# Side-chain replacements in a minibinder against redox-active disulfide protein 2

The surface that the binder covers on redox-active disulfide protein 2 is formed by parts of two helices and the loops beside them, and it mixes nonpolar side chains with polar and charged ones. The target sequence, which may represent a single domain, and the 94-residue starting minibinder are as follows.

Target: MNIQVIGTGCPTCKTLLERTKEAVKLLGVSAEIEYITDVERIVAMGIMHSPVLVIDEKPVLVGSLPSIDKIKDLIQQAG

Starting binder: PNFSKEDKLFETASLLDLLMKLIRKRFPGDKEMDEYFDRIERLVREIMEDPSRRVIRKLIRALEELEKHFDFKEDEKIERFLTVKINSLKSFLN

Modelled complex:
Amino acid sequence: MNIQVIGTGCPTCKTLLERTKEAVKLLGVSAEIEYITDVERIVAMGIMHSPVLVIDEKPVLVGSLPSIDKIKDLIQQAG
Amino acid sequence: PNFSKEDKLFETASLLDLLMKLIRKRFPGDKEMDEYFDRIERLVREIMEDPSRRVIRKLIRALEELEKHFDFKEDEKIERFLTVKINSLKSFLN
């Protein structure tokens, strides 16, 4: 399972990264988490709002910061 | 748990700041373009300190002037990104 957290590197984006790491840990799933702040990649992906959570190349969260429980649900729905 | 309207404005401004850095790399040493980039960067910083309708309007105008002054036809994704962000900024004024 590949997970990408995409954002500007702001505190909100870093919080999403930390909550995503915790959700993966709590679920015990095998997942690779990548934090993407490269502007060329962001523009190429067509991302116009941040932060973004992408699971297995599917954006599941755009421009919001949900709870760890919600992120766990999103990860489970992708599996 | 809230991603407020103000937070969304800061995210829009942050994305524009990153985009300006990307575009600036493509026009090294261009003094006219540097003036546009410097103005936009200053307005982005001002929004993050004190978001006001006046500053948002100034940023919209500066971005529209950049878009008109320079032809981004080879970079369709950059042009689309600018258009979407200008519209996003306008939506904060409604």
């Amino acid at each position: 399972m590949n997970i990408q957290v995409i954002g500007t590197g702001c505190p909100t984006c870093k919080t999403l990264l930390e909550r995503t790491k915790e959700a993966v840990k709590l679920l015990g799933v095998s997942a690779e988490i990548e934090y993407i702040t490269d502007v060329e990649r962001i523009v190429a992906m067509g991302i116009m709002h941040s932060p973004v959570l992408v699971i297995d190349e599917k954006p599941v969260l755009v421009g919001s910061l949900p709870s760890i429980d919600k992120i766990k649900d999103l990860i489970q729905q992708a599996g | 748990p809230n991603f407020s309207k103000e937070d969304k404005l800061f995210e829009t401004a942050s994305l524009l700041d990153l985009l300006m850095k990307l575009i600036r790399k493509r026009f090294p040493g261009d003094k006219e373009m540097d003036e546009y980039f410097d103005r936009i960067e200053r307005l982005v910083r001002e929004i993050m300190e004190d978001p006001s309708r006046r500053v948002i309007r100034k940023l919209i105008r500066a971005l529209e002037e950049l878009e008109k002054h320079f032809d981004f036809k080879e970079d369709e994704k950059i042009e689309r990104f600018l258009t979407v962000k200008i519209n996003s900024l306008k939506s904060f004024l409604n």

All structures and outcomes here come from a prediction model, and none has been measured in the laboratory. Each design is made from, and compared with, the best one so far, called the reference. The first reference is the starting binder, which the model cannot place on the target with confidence.

## 1. Binder position 11

With leucine in place of Glu11, in the binder's first helix, predicted binding is weaker. The replacement trades a carboxylate for a nonpolar side chain, but neither version has a reliable pose, so contacts cannot explain the difference. The starting binder remains the reference.

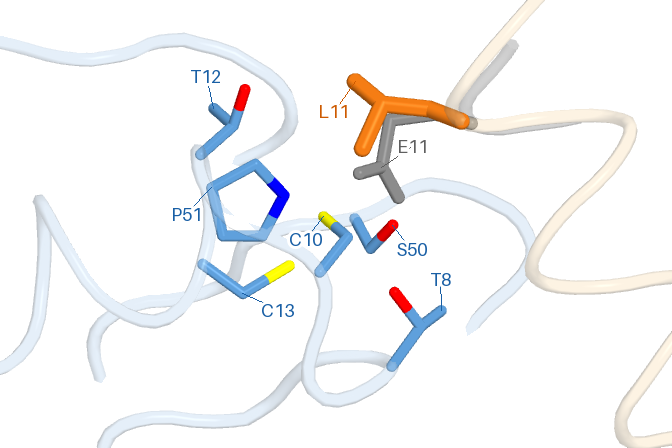
Leucine in place of Glu11 near target Cys10 and Ser50, with the old side chain gray, the new one orange and target residues blue. Each close-up shows one of several predicted models, with close polar atoms joined by dashes; some don't hold up in repeat predictions, and the text doesn't count them.

## 2. Binder position 3

Methionine in place of Phe3, in the N-terminal loop, makes binding far more likely, by the model. A confident pose emerges, with Met3 lying against target Thr12, Pro51, Gly63 and Ser64. A flexible, unbranched side chain may settle among these small residues more easily than a rigid ring. This design becomes the reference.

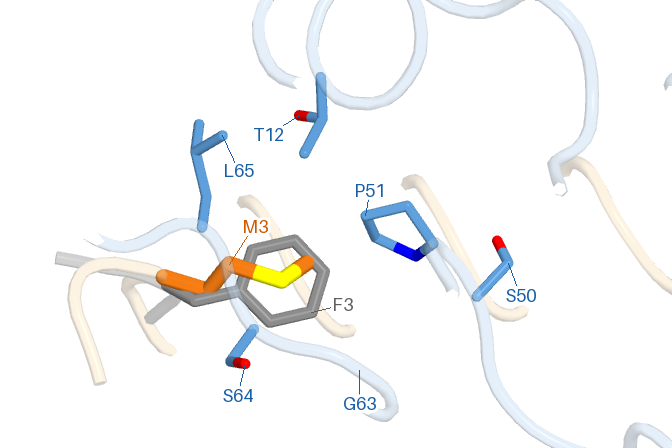
Methionine in place of Phe3, with target Thr12, Pro51, Gly63 and Ser64.

## 3. Binder position 1

Tyrosine in place of Pro1 is expected to hurt binding greatly. Proline rests against target Ser64 at the tip of the binder's chain, whereas the tyrosine variant has no dependable placement. A large aromatic ring may be hard to accommodate beside this target loop, and the replacement is dropped.

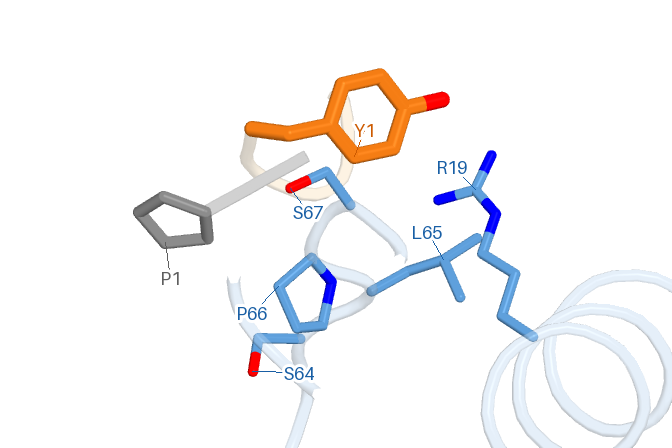
Tyrosine in place of Pro1, laid onto the earlier pose, near target Ser64, Leu65 and Pro66.

## 4. Binder position 11

Serine in place of Glu11 gives weaker predicted binding. Glutamate lies against target Cys10 and hydrogen-bonds to target Ser50. Serine bonds to Ser50 as well, including its backbone, but no longer reaches Cys10. Hydrogen bonding alone is apparently not enough, and the length or charge of glutamate may also matter. Glu11 stays.

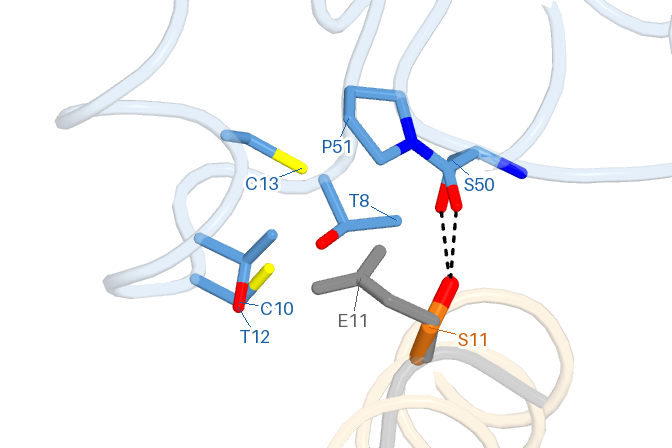
Serine in place of Glu11, with target Cys10, Ser50 and Pro51.

## 5. Binder positions 18 and 84

With lysine in place of Leu18 and leucine in place of Val84, the design is less likely to bind, by the model. In the first helix, Lys18 keeps leucine's contacts with target Thr8 and Val39 and adds a hydrogen bond to the backbone of target Thr37. In the fourth helix, Leu84 meets target Met48 as valine does. Bringing a charge beside Val39 could be costly, but the two effects cannot be separated. Neither replacement is kept.

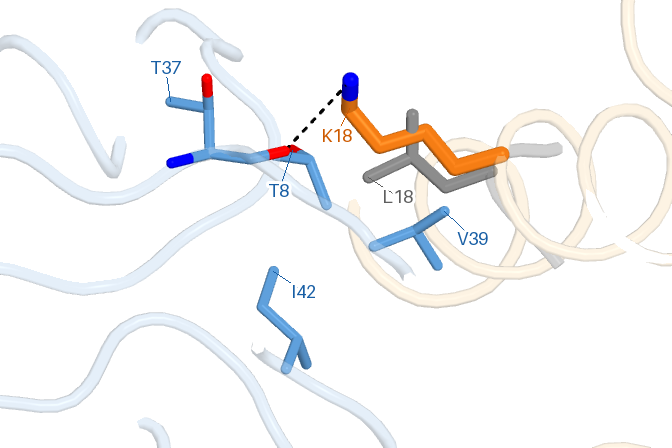
Lysine in place of Leu18, with target Thr8, Thr37 and Val39.

## 6. Binder position 10

Serine in place of Phe10, in the first helix, is expected to hurt binding. The phenyl ring covers target Cys10, while serine makes no persistent contact with the target. The loss of nonpolar bulk is a plausible cause, and the reference keeps Phe10.

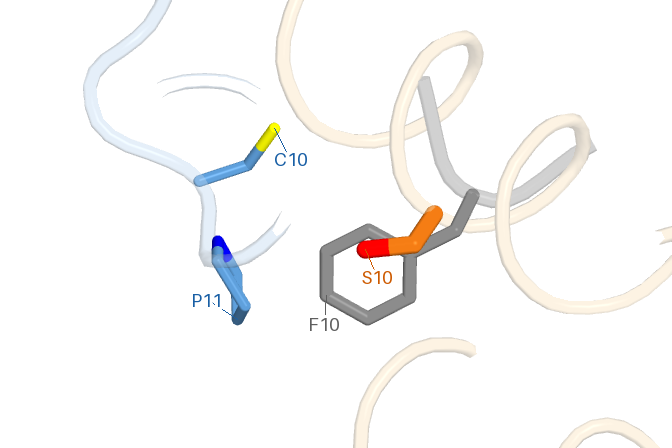
Serine in place of Phe10, beside target Cys10 and Pro11.

## 7. Binder position 11

When arginine stands in place of Glu11, predicted binding is much weaker. Glutamate's contacts with target Cys10 and Ser50 give way to an uncertain pose. Arginine is longer and oppositely charged, and it donates hydrogen bonds where glutamate accepts them, any of which could suit the site poorly. The reference is unchanged.

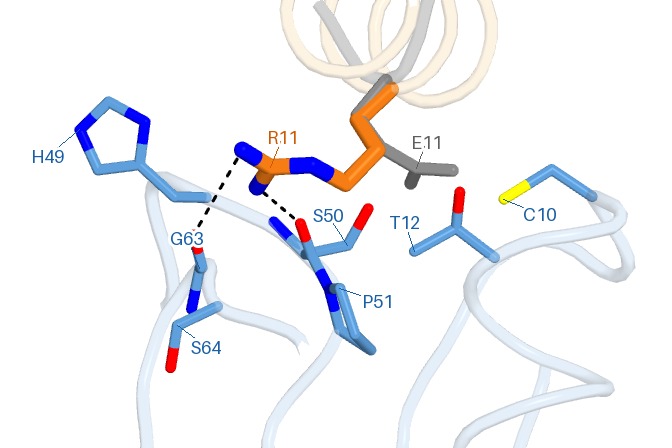
Arginine in place of Glu11, with target Cys10, His49 and Ser50.

## 8. Binder position 22

Threonine in place of Leu22, further along the first helix, makes the design far less likely to bind, by the model. Leucine sits against Val39 and Glu40 on a target helix, but with threonine the binder cannot be placed reliably. Threonine is shorter, more polar and branched next to the backbone, which may compromise both this fit and the binder's helix. Leu22 is retained.

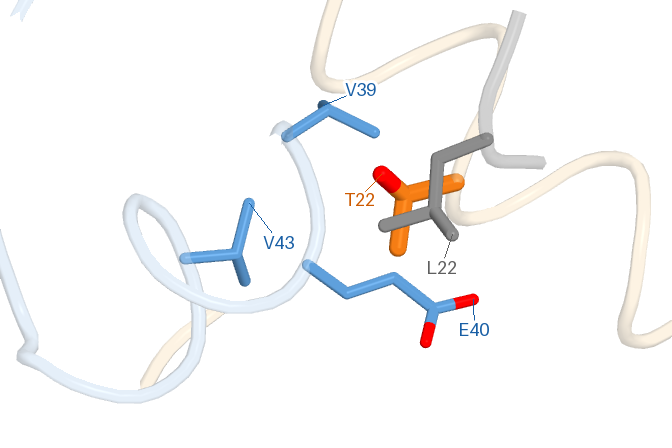
Threonine in place of Leu22, facing target Val39, Glu40 and Val43.

## 9. Binder position 2

Tryptophan in place of Asn2 is expected to do considerable harm to binding. In the N-terminal loop, asparagine touches target Leu65 and hydrogen-bonds to its backbone; with tryptophan, the pose becomes uncertain. A compact amide probably fits this exposed backbone better than a bulky indole, and Asn2 stays.

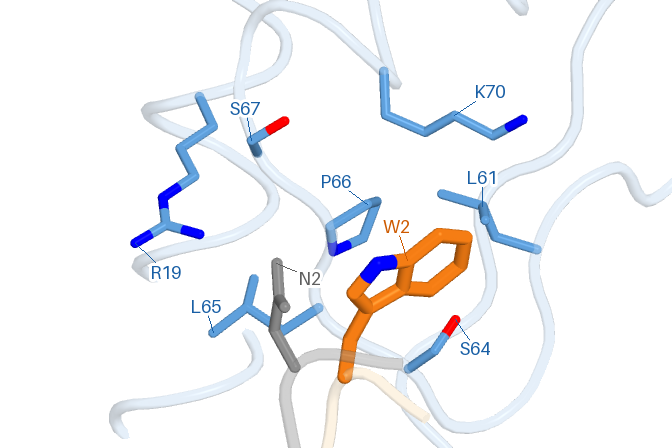
Tryptophan in place of Asn2, near target Ser64, Leu65 and Pro66.

## 10. Binder position 11

For histidine in place of Glu11, predicted binding is far weaker. The model no longer settles on a pose, whereas glutamate engages target Cys10 and Ser50. Leucine, serine, arginine and histidine differ widely, yet all fare worse here, which suggests a preference for glutamate's combination of reach and negative charge. The replacement is discarded.

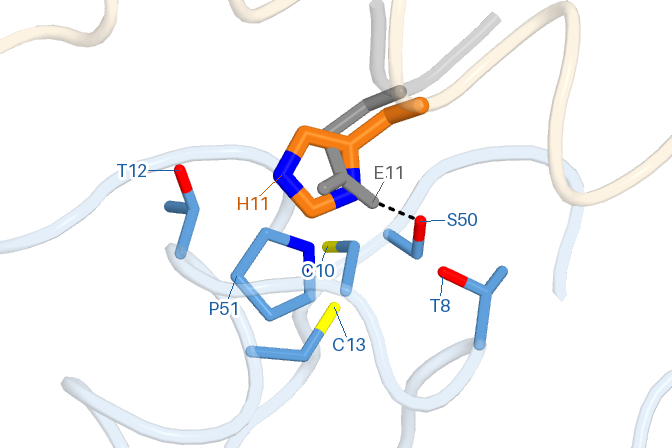
Histidine in place of Glu11, with target Cys10, Ser50 and Pro51.

## 11. Binder position 88

Aspartate in place of Ser88, in the fourth helix, is expected to help binding. Serine only grazes target His49, while aspartate forms a hydrogen bond to it, and binder Lys85 gives up its own bond to that histidine. A carboxylate is a good acceptor for an imidazole NH and may be the better partner. This design is the new reference.

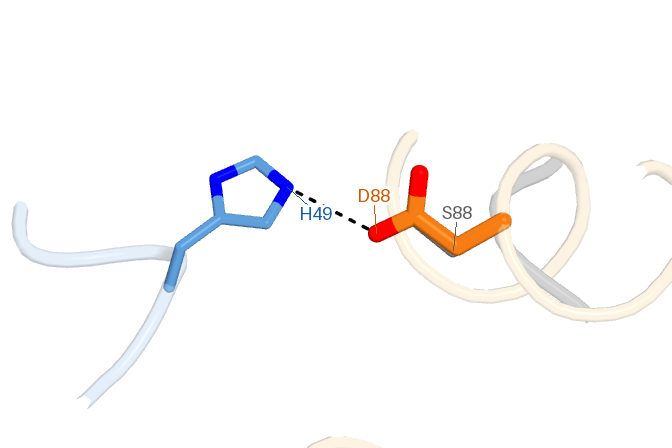
Aspartate in place of Ser88, beside target His49.

## 12. Binder position 7

With asparagine in place of Asp7, in the first helix, the model finds binding less likely. Both residues only brush target Thr12, although binder Phe10 loses contact with target Cys10 in the variant. Removing the charge may shift the start of the helix, but the local contacts offer no clear explanation. Asp7 is kept.

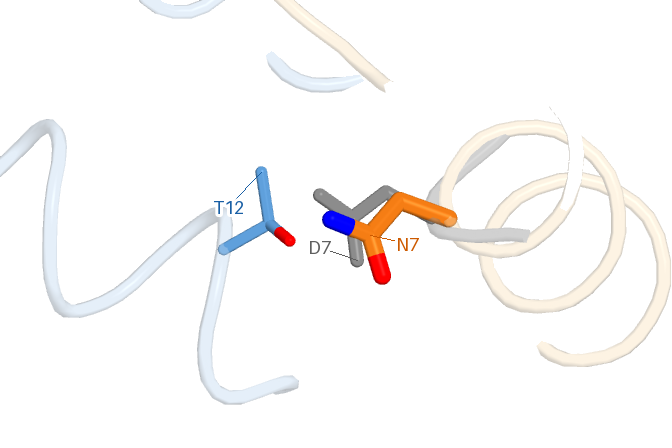
Asparagine in place of Asp7, beside target Thr12.

## 13. Binder position 22

Isoleucine in place of Leu22 leaves predicted binding much weaker. Both isomers contact target Val39, Glu40 and Val43, and binder Phe10 again parts from target Cys10. These contacts hardly account for so large a change. Like threonine, isoleucine branches next to the backbone and favors a helix less than leucine does, so shape may matter as much as hydrophobicity. The reference stands.

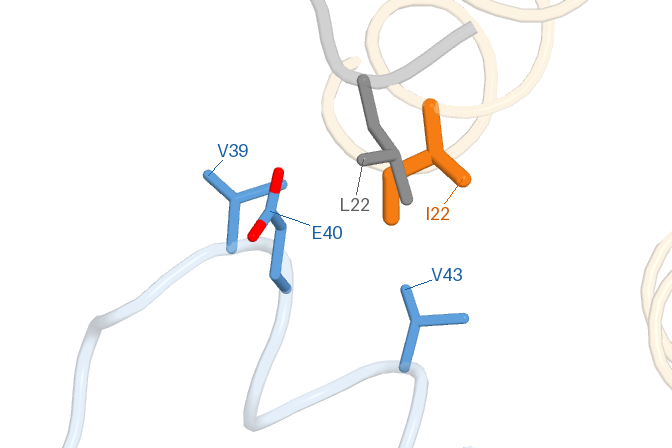
Isoleucine in place of Leu22, facing target Val39, Glu40 and Val43.

## 14. Binder positions 19 and 22

Asparagine in place of Leu19 and phenylalanine in place of Leu22 are together expected to hurt binding badly. In the reference's first helix, Leu19 lightly touches target Val39 and Val43, and Leu22 rests on both and on Glu40. The variant has no trustworthy pose. Polarity at 19 or bulk at 22 could be responsible, and neither replacement is carried forward.

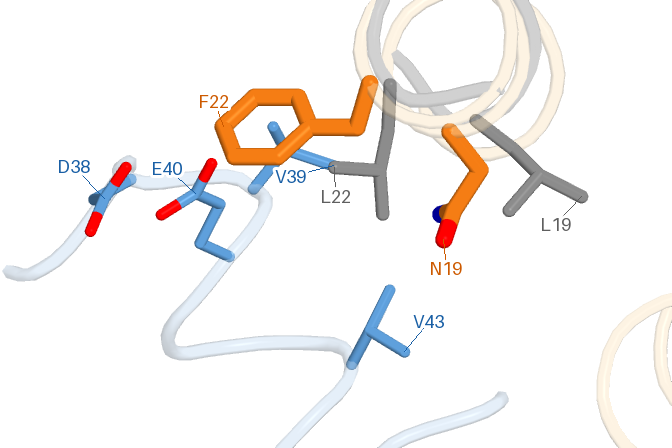
Phenylalanine in place of Leu22 and asparagine in place of Leu19, laid onto the earlier pose, near target Val39, Glu40 and Val43.

## 15. Binder position 80

Lysine in place of Arg80, in the fourth helix, leaves predicted binding about the same. Each side chain lies against target Met48, so the aliphatic stem they share probably matters more than the form of the charged tip. The reference retains arginine.

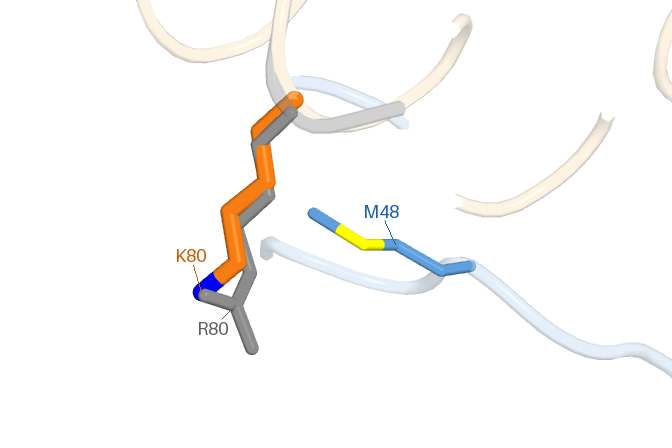
Lysine in place of Arg80, against target Met48.

## 16. Binder positions 1 and 15

With serine in place of Pro1 and phenylalanine in place of Leu15, predicted binding is stronger. Ser1, like proline, only skims target Leu65 and Pro66, and it loses a faint contact with target Arg19. In the first helix, Phe15 keeps leucine's contact with target Thr8 but exchanges His49 and Ser50 for the nonpolar Ile42, Ile47 and Met48.

Elsewhere, binder Glu11 gains a hydrogen bond to the backbone of target Ser50, while binder Lys77 and Phe81 reach target Val43 and Gly46, respectively. Binder Phe10 and Glu11 both leave target Cys10, so that contact seems dispensable. The ring may fill the hydrophobic patch better, although neither replacement is tested alone. Both enter the reference.

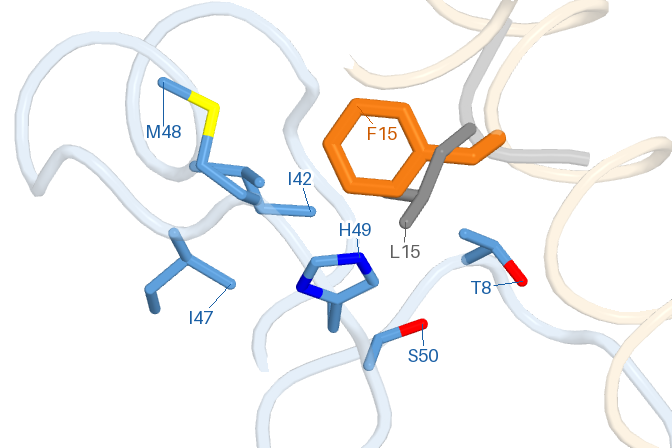
Phenylalanine in place of Leu15, with target Thr8, Ile42, Ile47 and Met48.

## What the target asks of a binder

The best design overall is design 16, which carries Ser1, Met3, Phe15 and Asp88. It has a confidently modelled interface and far stronger predicted binding than the starting binder.

Final binder: SNMSKEDKLFETASFLDLLMKLIRKRFPGDKEMDEYFDRIERLVREIMEDPSRRVIRKLIRALEELEKHFDFKEDEKIERFLTVKINDLKSFLN

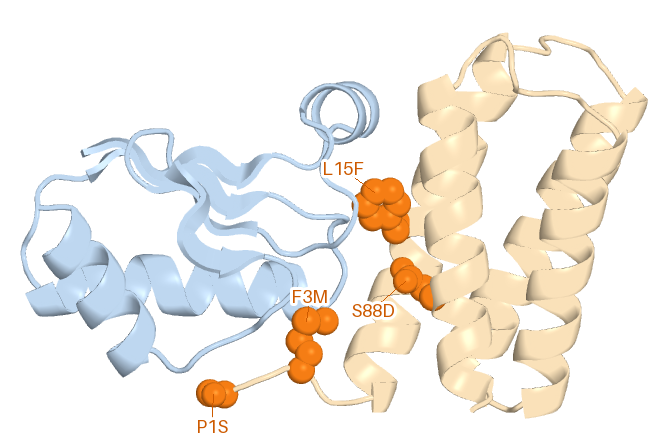
The final complex, with the target pale blue, the binder pale orange and the side chains that differ from the start as orange spheres.

The predictions favor a nonpolar center built from the binder's first and fourth helices. Phe15 and Phe81 share target Ile47 and Met48, with Arg80 and Val84 also against Met48; lysine serves about equally well at 80. Leu18 and Leu22 cover target Val39, and Leu22 extends to Val43. Off to one side, a flexible methionine at binder position 3 is preferred to phenylalanine against target Thr12, Pro51, Gly63 and Ser64.

Around this center, the model favors acidic hydrogen-bond acceptors on the binder: Glu11 for target Ser50 and Asp88 for target His49. Binder Lys25 also forms a salt bridge with target Glu40, and binder Lys85 bonds to the backbone of target Met48, though neither lysine is varied.

The predictions argue against large aromatic residues at binder positions 1 and 2, against removing the acid at 7 or 11, and against shrinking Phe10 to serine. At 22 they favor leucine over side chains that branch next to the backbone, even one that touches the same target residues.